# Mutations in a helical minibinder against a Sphingomonas phasin

The binder covers a long, mostly helical surface of a phasin domain-containing protein from Sphingomonas. Methionine, leucine, isoleucine and alanine make much of this surface nonpolar, with glutamine and serine scattered among them. The 74-residue binder lays two helices against it, joined by a short loop.

Target sequence: MTDDRNDMGRAAADAAQNATDRMRASGQHMLESGSTISTKILDQVESNTQEAFAAMRAAAQAKDLSQVMQIQSDYLRTQGQRSMEQAREIGQLIMQFGRASVSPGGGSDAA

Starting binder: MSKKKKKQIKKFKKQYKKPSAINKKPEKILLSAVKKYIKNKELVKFAERAIKFMFRIKKFHMKVSFKLVEKYAQ

Folding the sequences together gives this model.
């Protein structure tokens, strides 16, 4: 009898959190055989999931249409920017990690 | 429904129509980089799955969000 009753948003968040936990466990195996790249990817997966469900919970609790739209518009804006930031961060790690083996003498980061 | 709300709905619908465009570019960049530069085949598979999951969550969120907007707009 100690449950709080934000049931619909909580249920959706729990289901996605379970999927995130499974992804995390799989990624921990890759950390043992992998790299900083695996860690960064897991961090970003976790952040994206938490942010998405925080926004979903906030929207489910909103009192009117204006609050729902504001929450979701803000989420879309930040997620567009965050997605590009994430791609840049992981891309740089990928290129840095393989730089010595894929830079045959020019020092080209893109190659 | 106020003028402000109509403007917000229009803005939200515009972004909702583009969530695949917003997410496809960074997802495509990441998947391409993973496939092109990572040599460890197991890391490639993990990274592809995790990256696709990152963006699948965003799409699921948008679907839920659109239903909520429709519910409140009635």
């Amino acid at each position: 009898m100690t449950d709080d009753r934000n049931d619909m948003g909580r249920a959706a968040a729990d289901a996605a959190q379970n999927a995130t936990d499974r992804m995390r466990a799989s990624g921990q195996h890759m950390l043992e055989s992998g790299s900083t790249i695996s860690t960064k990817i897991l961090d970003q997966v976790e952040s994206n999931t938490q942010e998405a469900f925080a926004a979903m919970r906030a929207a489910a609790q909103a009192k009117d249409l204006s609050q729902v739209m504001q929450i979701q518009s803000d989420y879309l804006r930040t997620q567009g920017q965050r997605s590009m930031e994430q791609a840049r961060e992981i891309g740089q790690l990928i290129m840095q990690f393989g730089r010595a083996s894929v830079s045959p003498g020019g020092g080209s980061d893109a190659a | 429904m106020s003028k402000k709300k109509k403007k917000q709905i229009k803005k939200f619908k515009k972004q909702y129509k583009k969530p695949s465009a917003i997410n496809k570019k960074p997802e495509k960049i990441l998947l391409s980089a993973v496939k092109k530069y990572i040599k460890n085949k197991e890391l490639v598979k993990f990274a592809e799955r995790a990256i696709k999951f990152m963006f699948r969550i965003k799409k699921f969120h948008m679907k839920v969000s659109f239903k909520l907007v429709e519910k409140y707009a009635q």

All structures and binding outcomes described here come from computation, not from measurement. Each variant makes one mutation in the current lead, the best design so far, and is compared with it.

## Lys58 to Leu

Binder Lys58, in the second helix, hydrogen bonds to target Gln79 and Ser83. With leucine there, computed binding is about the same, and the starting design remains the lead. Leu58 gives up those bonds and rests against target Tyr75. In this background, the new nonpolar contact may offset the polar ones lost.

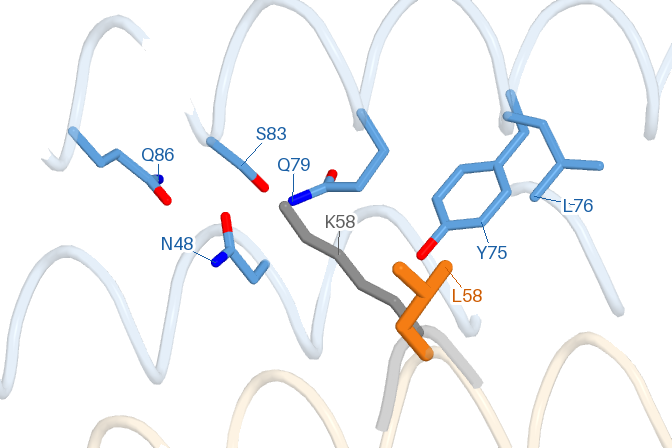
Lys58 to Leu near target Tyr75, Gln79 and Ser83, with the old side chain gray, the new one orange and target residues blue. These views use one predicted model apiece and draw its polar contacts as dashes; the text follows the consensus of the predictions, so the two can differ.

## Arg49 to Lys

Arg49, on the binder's second helix, only grazes target Met23. The variant ranks level with the lead and is not kept. Lysine makes the same marginal contact, and exchanging one long cationic side chain for another probably matters little so far out on the interface.

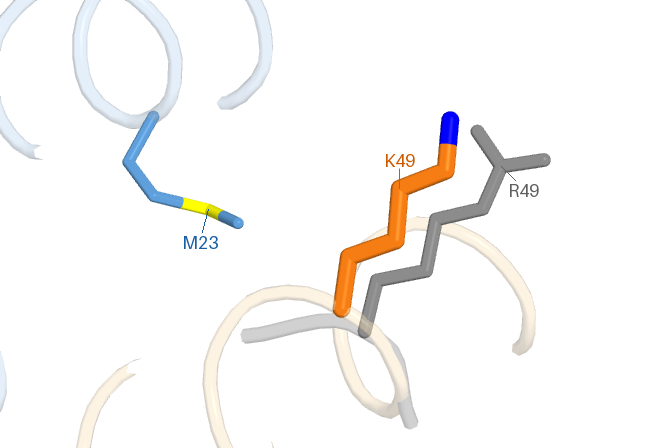
Arg49 to Lys beside target Met23.

## Phe12 to Tyr

In the binder's first helix, Phe12 lies against target Gln72. The calculation shows no real preference between the two residues, so phenylalanine stays. Tyr12 keeps Gln72 and also reaches target Met69. The site appears to have room for a hydroxyl on the ring without rewarding it.

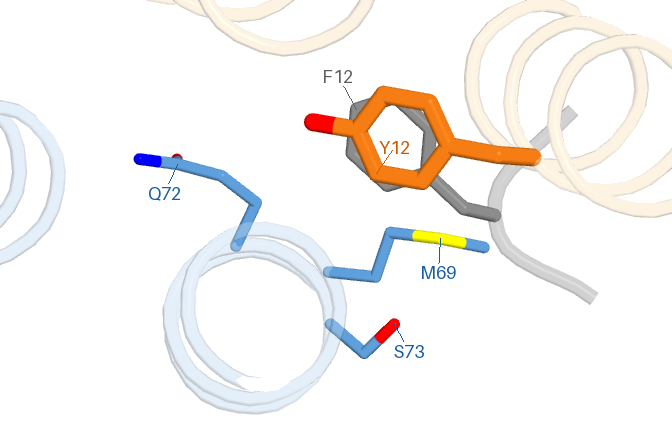
Phe12 to Tyr with target Met69, Gln72 and Ser73.

## Phe12 to Asn

This mutation replaces the same binder ring, next to target Gln72, with a small amide. Computed binding goes down. The variant cannot be placed reliably on the target, so its contacts are unknown. Since tyrosine is tolerated, the loss of a broad, flat packing surface is a plausible cause.

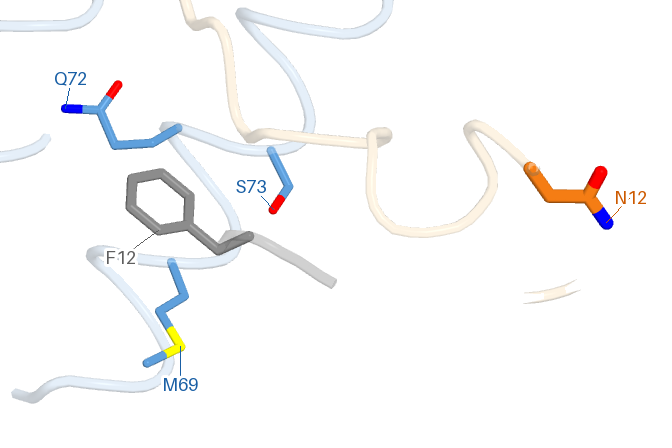
Phe12 to Asn, with the variant laid onto the earlier design's pose near target Met69, Gln72 and Ser73.

## Glu42 to Lys

Binder Glu42, early in the second helix, touches target Met30. Reversing its charge leaves predicted binding essentially unchanged, and the lead stands. Lys42 touches Met30 as well, which suggests that the contact uses the hydrocarbon stem both side chains share, whatever the charge at the tip.

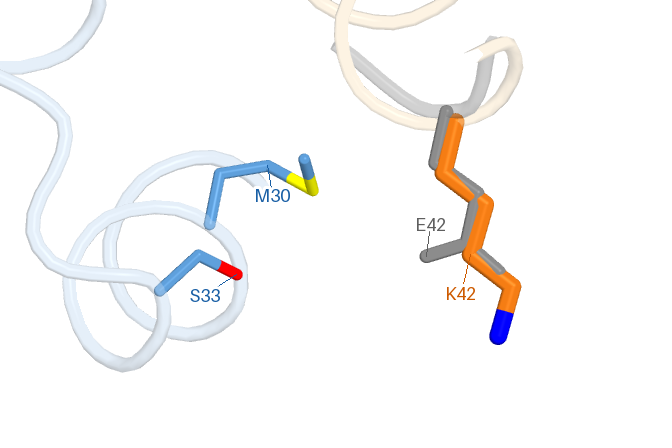
Glu42 to Lys near target Met30 and Ser33.

## Lys58 to Ile

Here a branched hydrophobic residue replaces the binder lysine that bonds to target Gln79 and Ser83. The variant ranks about the same as the lead and is set aside. Ile58 stays in contact with Gln79 but makes no hydrogen bonds. As with leucine, packing seems an adequate substitute in the starting design.

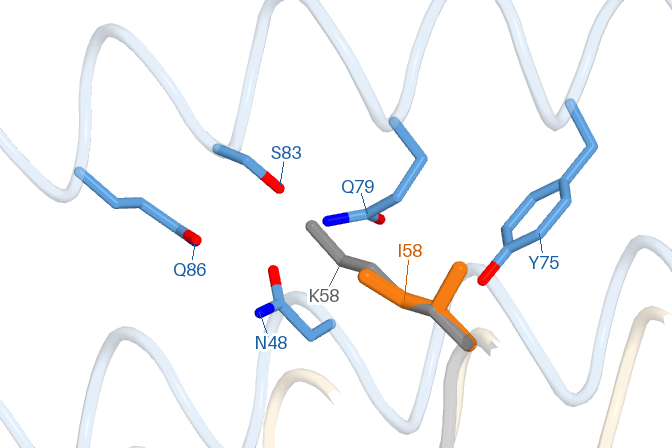
Lys58 to Ile among target Tyr75, Gln79, Ser83 and Gln86.

## Pro26 to Gly

Pro26, in the binder's first helix, sits against target Ser83 and Met84. Glycine is neither favored nor disfavored by the calculation, and proline is retained. Gly26 has no persistent contact with the target, so the proline's packing apparently contributes little at this stage.

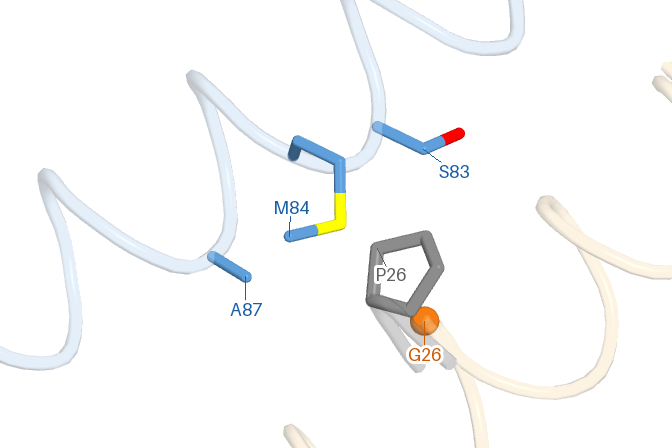
Pro26 to Gly opposite target Ser83, Met84 and Ala87.

## Phe60 to Met

Binder Phe60, in the second helix, leans on target Met56. Computed binding holds steady with methionine, and the lead is unchanged. The flexible new side chain finds no lasting partner on the target. This ring therefore looks dispensable here, despite its nonpolar neighbor.

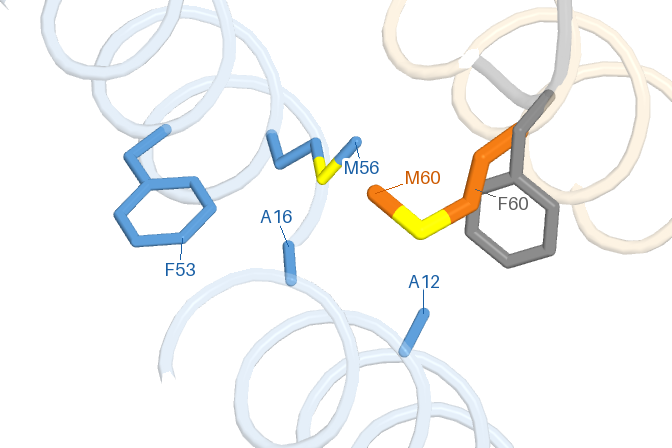
Phe60 to Met near target Ala12, Ala16, Phe53 and Met56.

## Ala33 to Pro

Ala33, in the binder's first helix, just brushes target Ile94. The proline variant ranks alongside the lead and is not adopted. Pro33 lightly touches target Ala87 and Ile94, and the pose shifts. Binder Ile22 gains target Leu76, for example, while binder Leu30 loses target Ile90. Proline tends to distort a helix, and the resulting gains and losses may cancel.

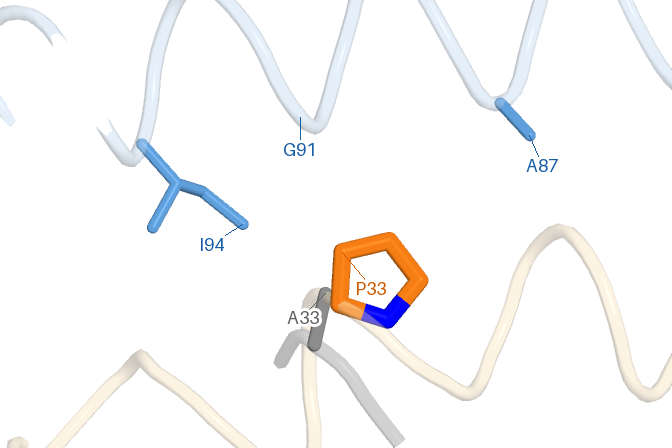
Ala33 to Pro facing target Ala87, Gly91 and Ile94.

## Ile57 to Asn

Binder Ile57, in the second helix, makes only light contact with target Ala16, Asn48, Thr49 and Ala52. The asparagine variant is expected to be a weaker binder and is dropped. No dependable binding arrangement emerges for it. Isoleucine may fill a partly enclosed space where an amide lacks partners, or it may support the helix, which asparagine does poorly.

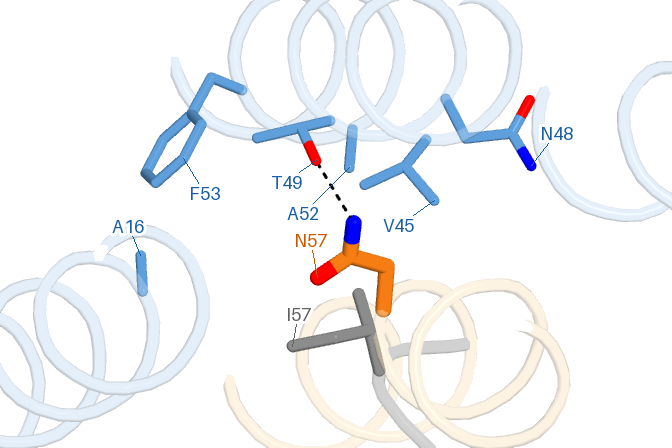
Ile57 to Asn among target Ala16, Asn48, Thr49 and Ala52.

## Phe12 to Lys

A long, charged side chain now takes the place of the binder ring beside target Gln72. This is predicted to impair binding, so Phe12 remains. The modelled complex is too uncertain to read for contacts. Taken with tyrosine and asparagine, the result suggests that the position needs a bulky ring and that length alone is insufficient.

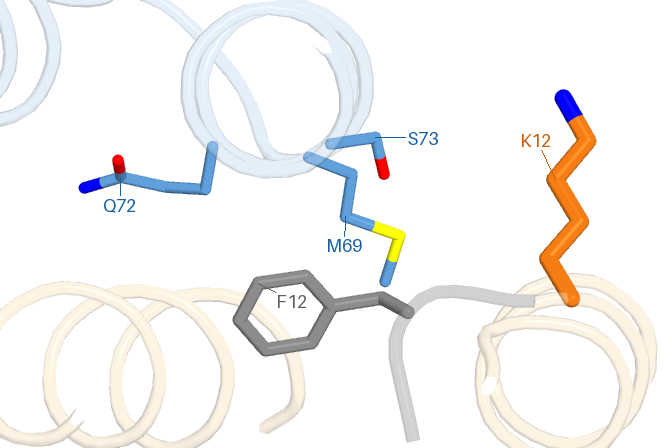
Phe12 to Lys, with the variant laid onto the earlier design's pose near target Met69, Gln72 and Ser73.

## Val34 to Ala

Val34, toward the end of the binder's first helix, is in faint contact with target Ile94. Computed binding goes up with alanine, and this variant becomes the current lead. Ala34 itself still only skims Ile94. The gains lie elsewhere, as binder Ile22, Ile38 and Met54 meet target Leu76, Ile37 and Ile90, respectively. Alanine is smaller than valine and better suited to a helix, so it may let the binder settle more closely.

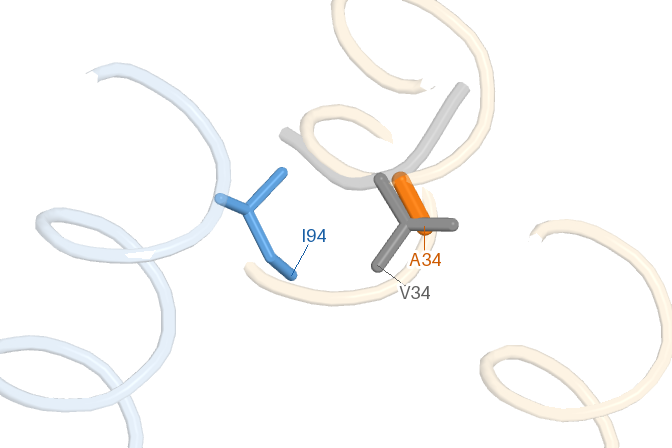
Val34 to Ala next to target Ile94.

## Pro19 to Thr

Binder Pro19, in the first helix, has no consistent contact with the target. Threonine is predicted to improve binding and joins Ala34 in the lead. Thr19 lies against target Leu76 and hydrogen bonds to its backbone. Binder Phe12 now reaches Leu76 too, while Ile22 loses it. Threonine offers both a hydroxyl and a methyl group, which probably suits this site, although removing a proline from the helix may also help.

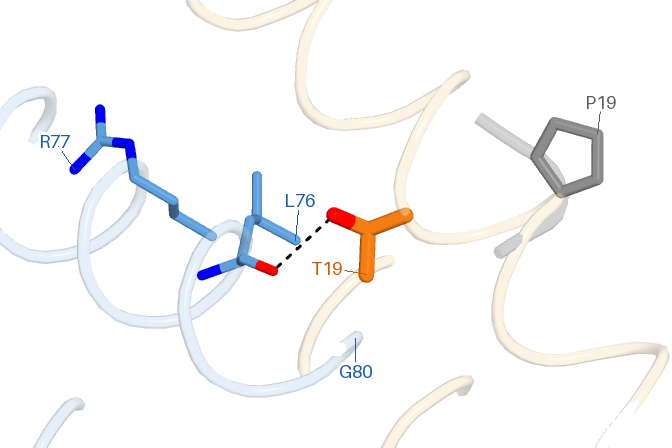
Pro19 to Thr, with the old binder laid onto the new pose near target Leu76, Arg77 and Gly80.

## Phe46 to Leu

Phe46, on the binder's second helix, is surrounded by target Met23, Ser26, Gly27, Met30, Ser38 and Leu42. The leucine variant ranks lower and is not carried forward. Leu46 holds none of these contacts steadily, and farther along the helix binder Met54 and Ile57 lose their interactions with target Asn48. Leucine is hydrophobic but seems too small to span this pocket, so the helix may sit less securely.

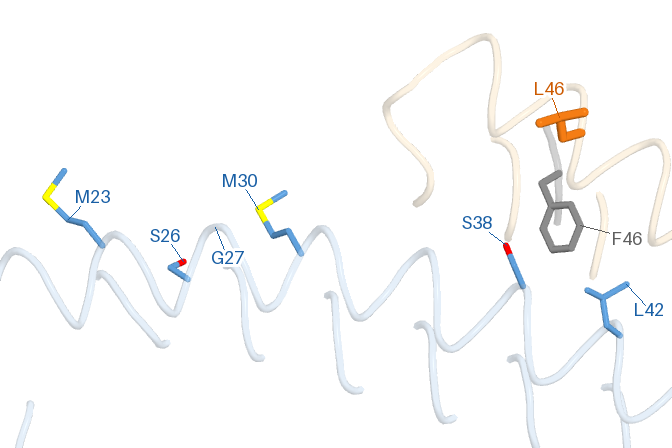
Phe46 to Leu among target Met23, Ser26, Gly27, Met30, Ser38 and Leu42.

## Phe53 to Tyr

Two helical turns on, binder Phe53 contacts target Ala19, Thr20, Met23 and Val45. Tyrosine makes no appreciable difference to computed binding, so the lead keeps phenylalanine. Tyr53 preserves these contacts except for Thr20. The shared ring likely does the work, with the hydroxyl merely accommodated.

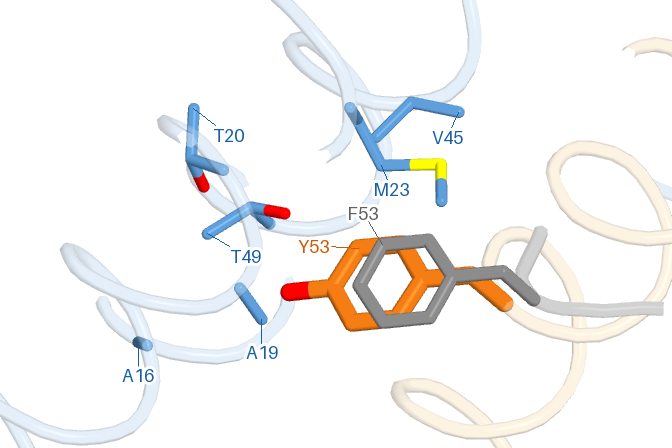
Phe53 to Tyr with target Ala19, Thr20, Met23 and Val45.

## His61 to Gln

Binder His61, in the second helix, nestles against target Ala52, Met56 and Tyr75 and hydrogen bonds to target Gln72. Glutamine is favored by the calculation and enters the lead alongside Thr19 and Ala34. Gln61 has the same neighbors and the same hydrogen bond partner, so the contacts do not explain the gain. A flexible amide might simply meet Gln72 at a better angle than a rigid ring.

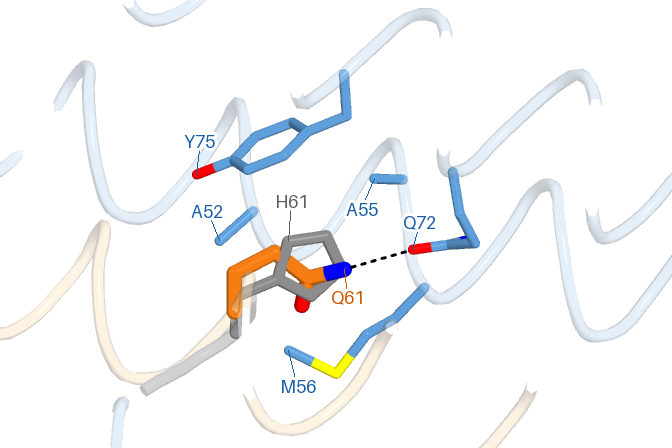
His61 to Gln among target Ala52, Met56, Gln72 and Tyr75.

## Lys58 to Leu, with Thr19, Ala34 and Gln61

In the current lead, binder Lys58 hydrogen bonds to target Gln79, Ser83 and Gln86. This time, substituting leucine sends computed binding down sharply, and lysine stays. Leu58 touches target Tyr75 and Gln79 but cannot replace those bonds. Binder Met54 also loses its backbone hydrogen bond to target Asn48, and Lys39 in the binder's loop loses target Gly98 and Arg99.

Leucine and isoleucine are both tolerated in the starting design, so the difference points to the background. The accumulated mutations may have settled the binder into a pose that depends on the lysine's polar network, though no variant shows which of them is responsible.

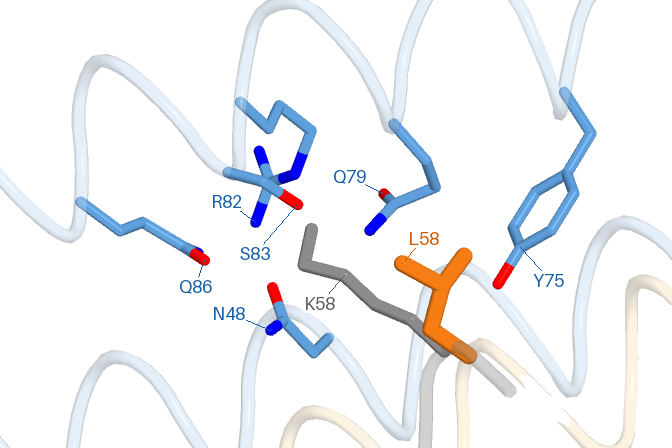
Lys58 to Leu near target Tyr75, Gln79, Ser83 and Gln86.

## Gln15 to Glu

Gln15, in the binder's first helix, lies across target Leu76 and Arg77. Glutamate is disfavored by the calculation, and the lead is retained. Glu15 hydrogen bonds to target Ser73 instead of pairing with Arg77, and binder Thr19 loses its bond to the Leu76 backbone. A charged group may be unwelcome against the leucine, and the new bond apparently fails to repay what is lost.

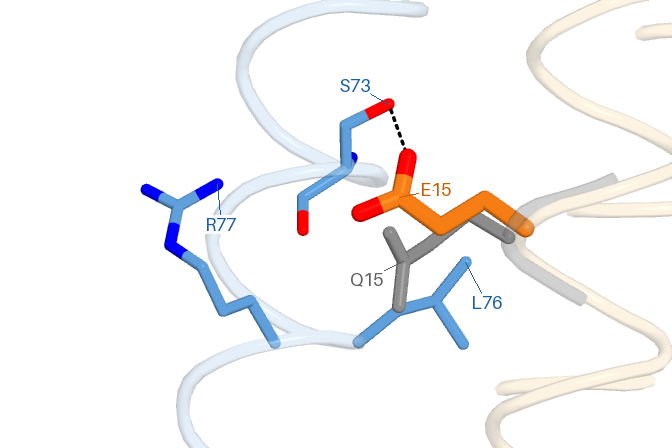
Gln15 to Glu near target Ser73, Leu76 and Arg77.

## The final design

The best design overall carries Pro19 to Thr, Val34 to Ala and His61 to Gln. It is expected to be a far stronger binder than the starting design, and its interface is predicted with confidence.

Final binder: MSKKKKKQIKKFKKQYKKTSAINKKPEKILLSAAKKYIKNKELVKFAERAIKFMFRIKKFQMKVSFKLVEKYAQ

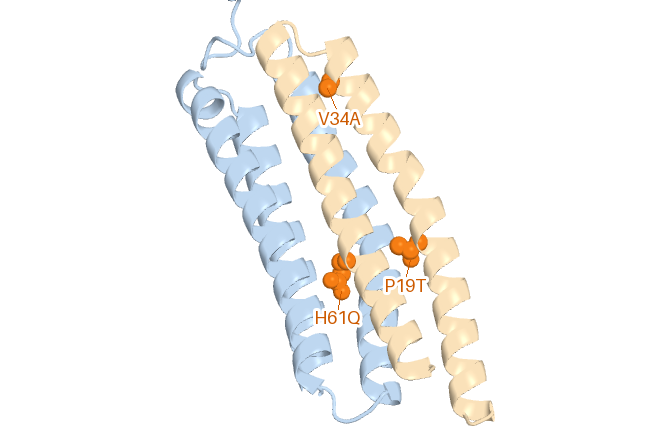
The final complex, with the target pale blue, the binder pale orange and the side chains that differ from the start as orange spheres.

## What the predictions favor on this target

The predictions favor aromatic anchors. Binder position 46 does better with phenylalanine than with leucine in the pocket around target Gly27, Met30 and Leu42. Position 12, over target Met69, Gln72 and Leu76, accepts phenylalanine or tyrosine but not asparagine or lysine. Either ring also serves at position 53, against target Met23 and Val45. Position 57, near target Asn48 and Thr49, prefers isoleucine to asparagine.

Between these sites, the calculation favors well-placed polar groups on the binder: Thr19 at the backbone of target Leu76, neutral Gln15 over that same leucine, Gln61 beside target Gln72, and Lys58 reaching target Gln79, Ser83 and Gln86. At binder position 34, next to target Ile94, alanine is preferred to valine. Positions 26, 33, 42, 49 and 60 tolerate the mutations tried, though only in the starting background.

The changes to avoid are shrinking the anchors, replacing them with strongly polar residues, putting an acid at position 15, and trading Lys58 for leucine once its hydrogen bond network is established. A mutation that looks harmless in an early design needs checking again in a later one.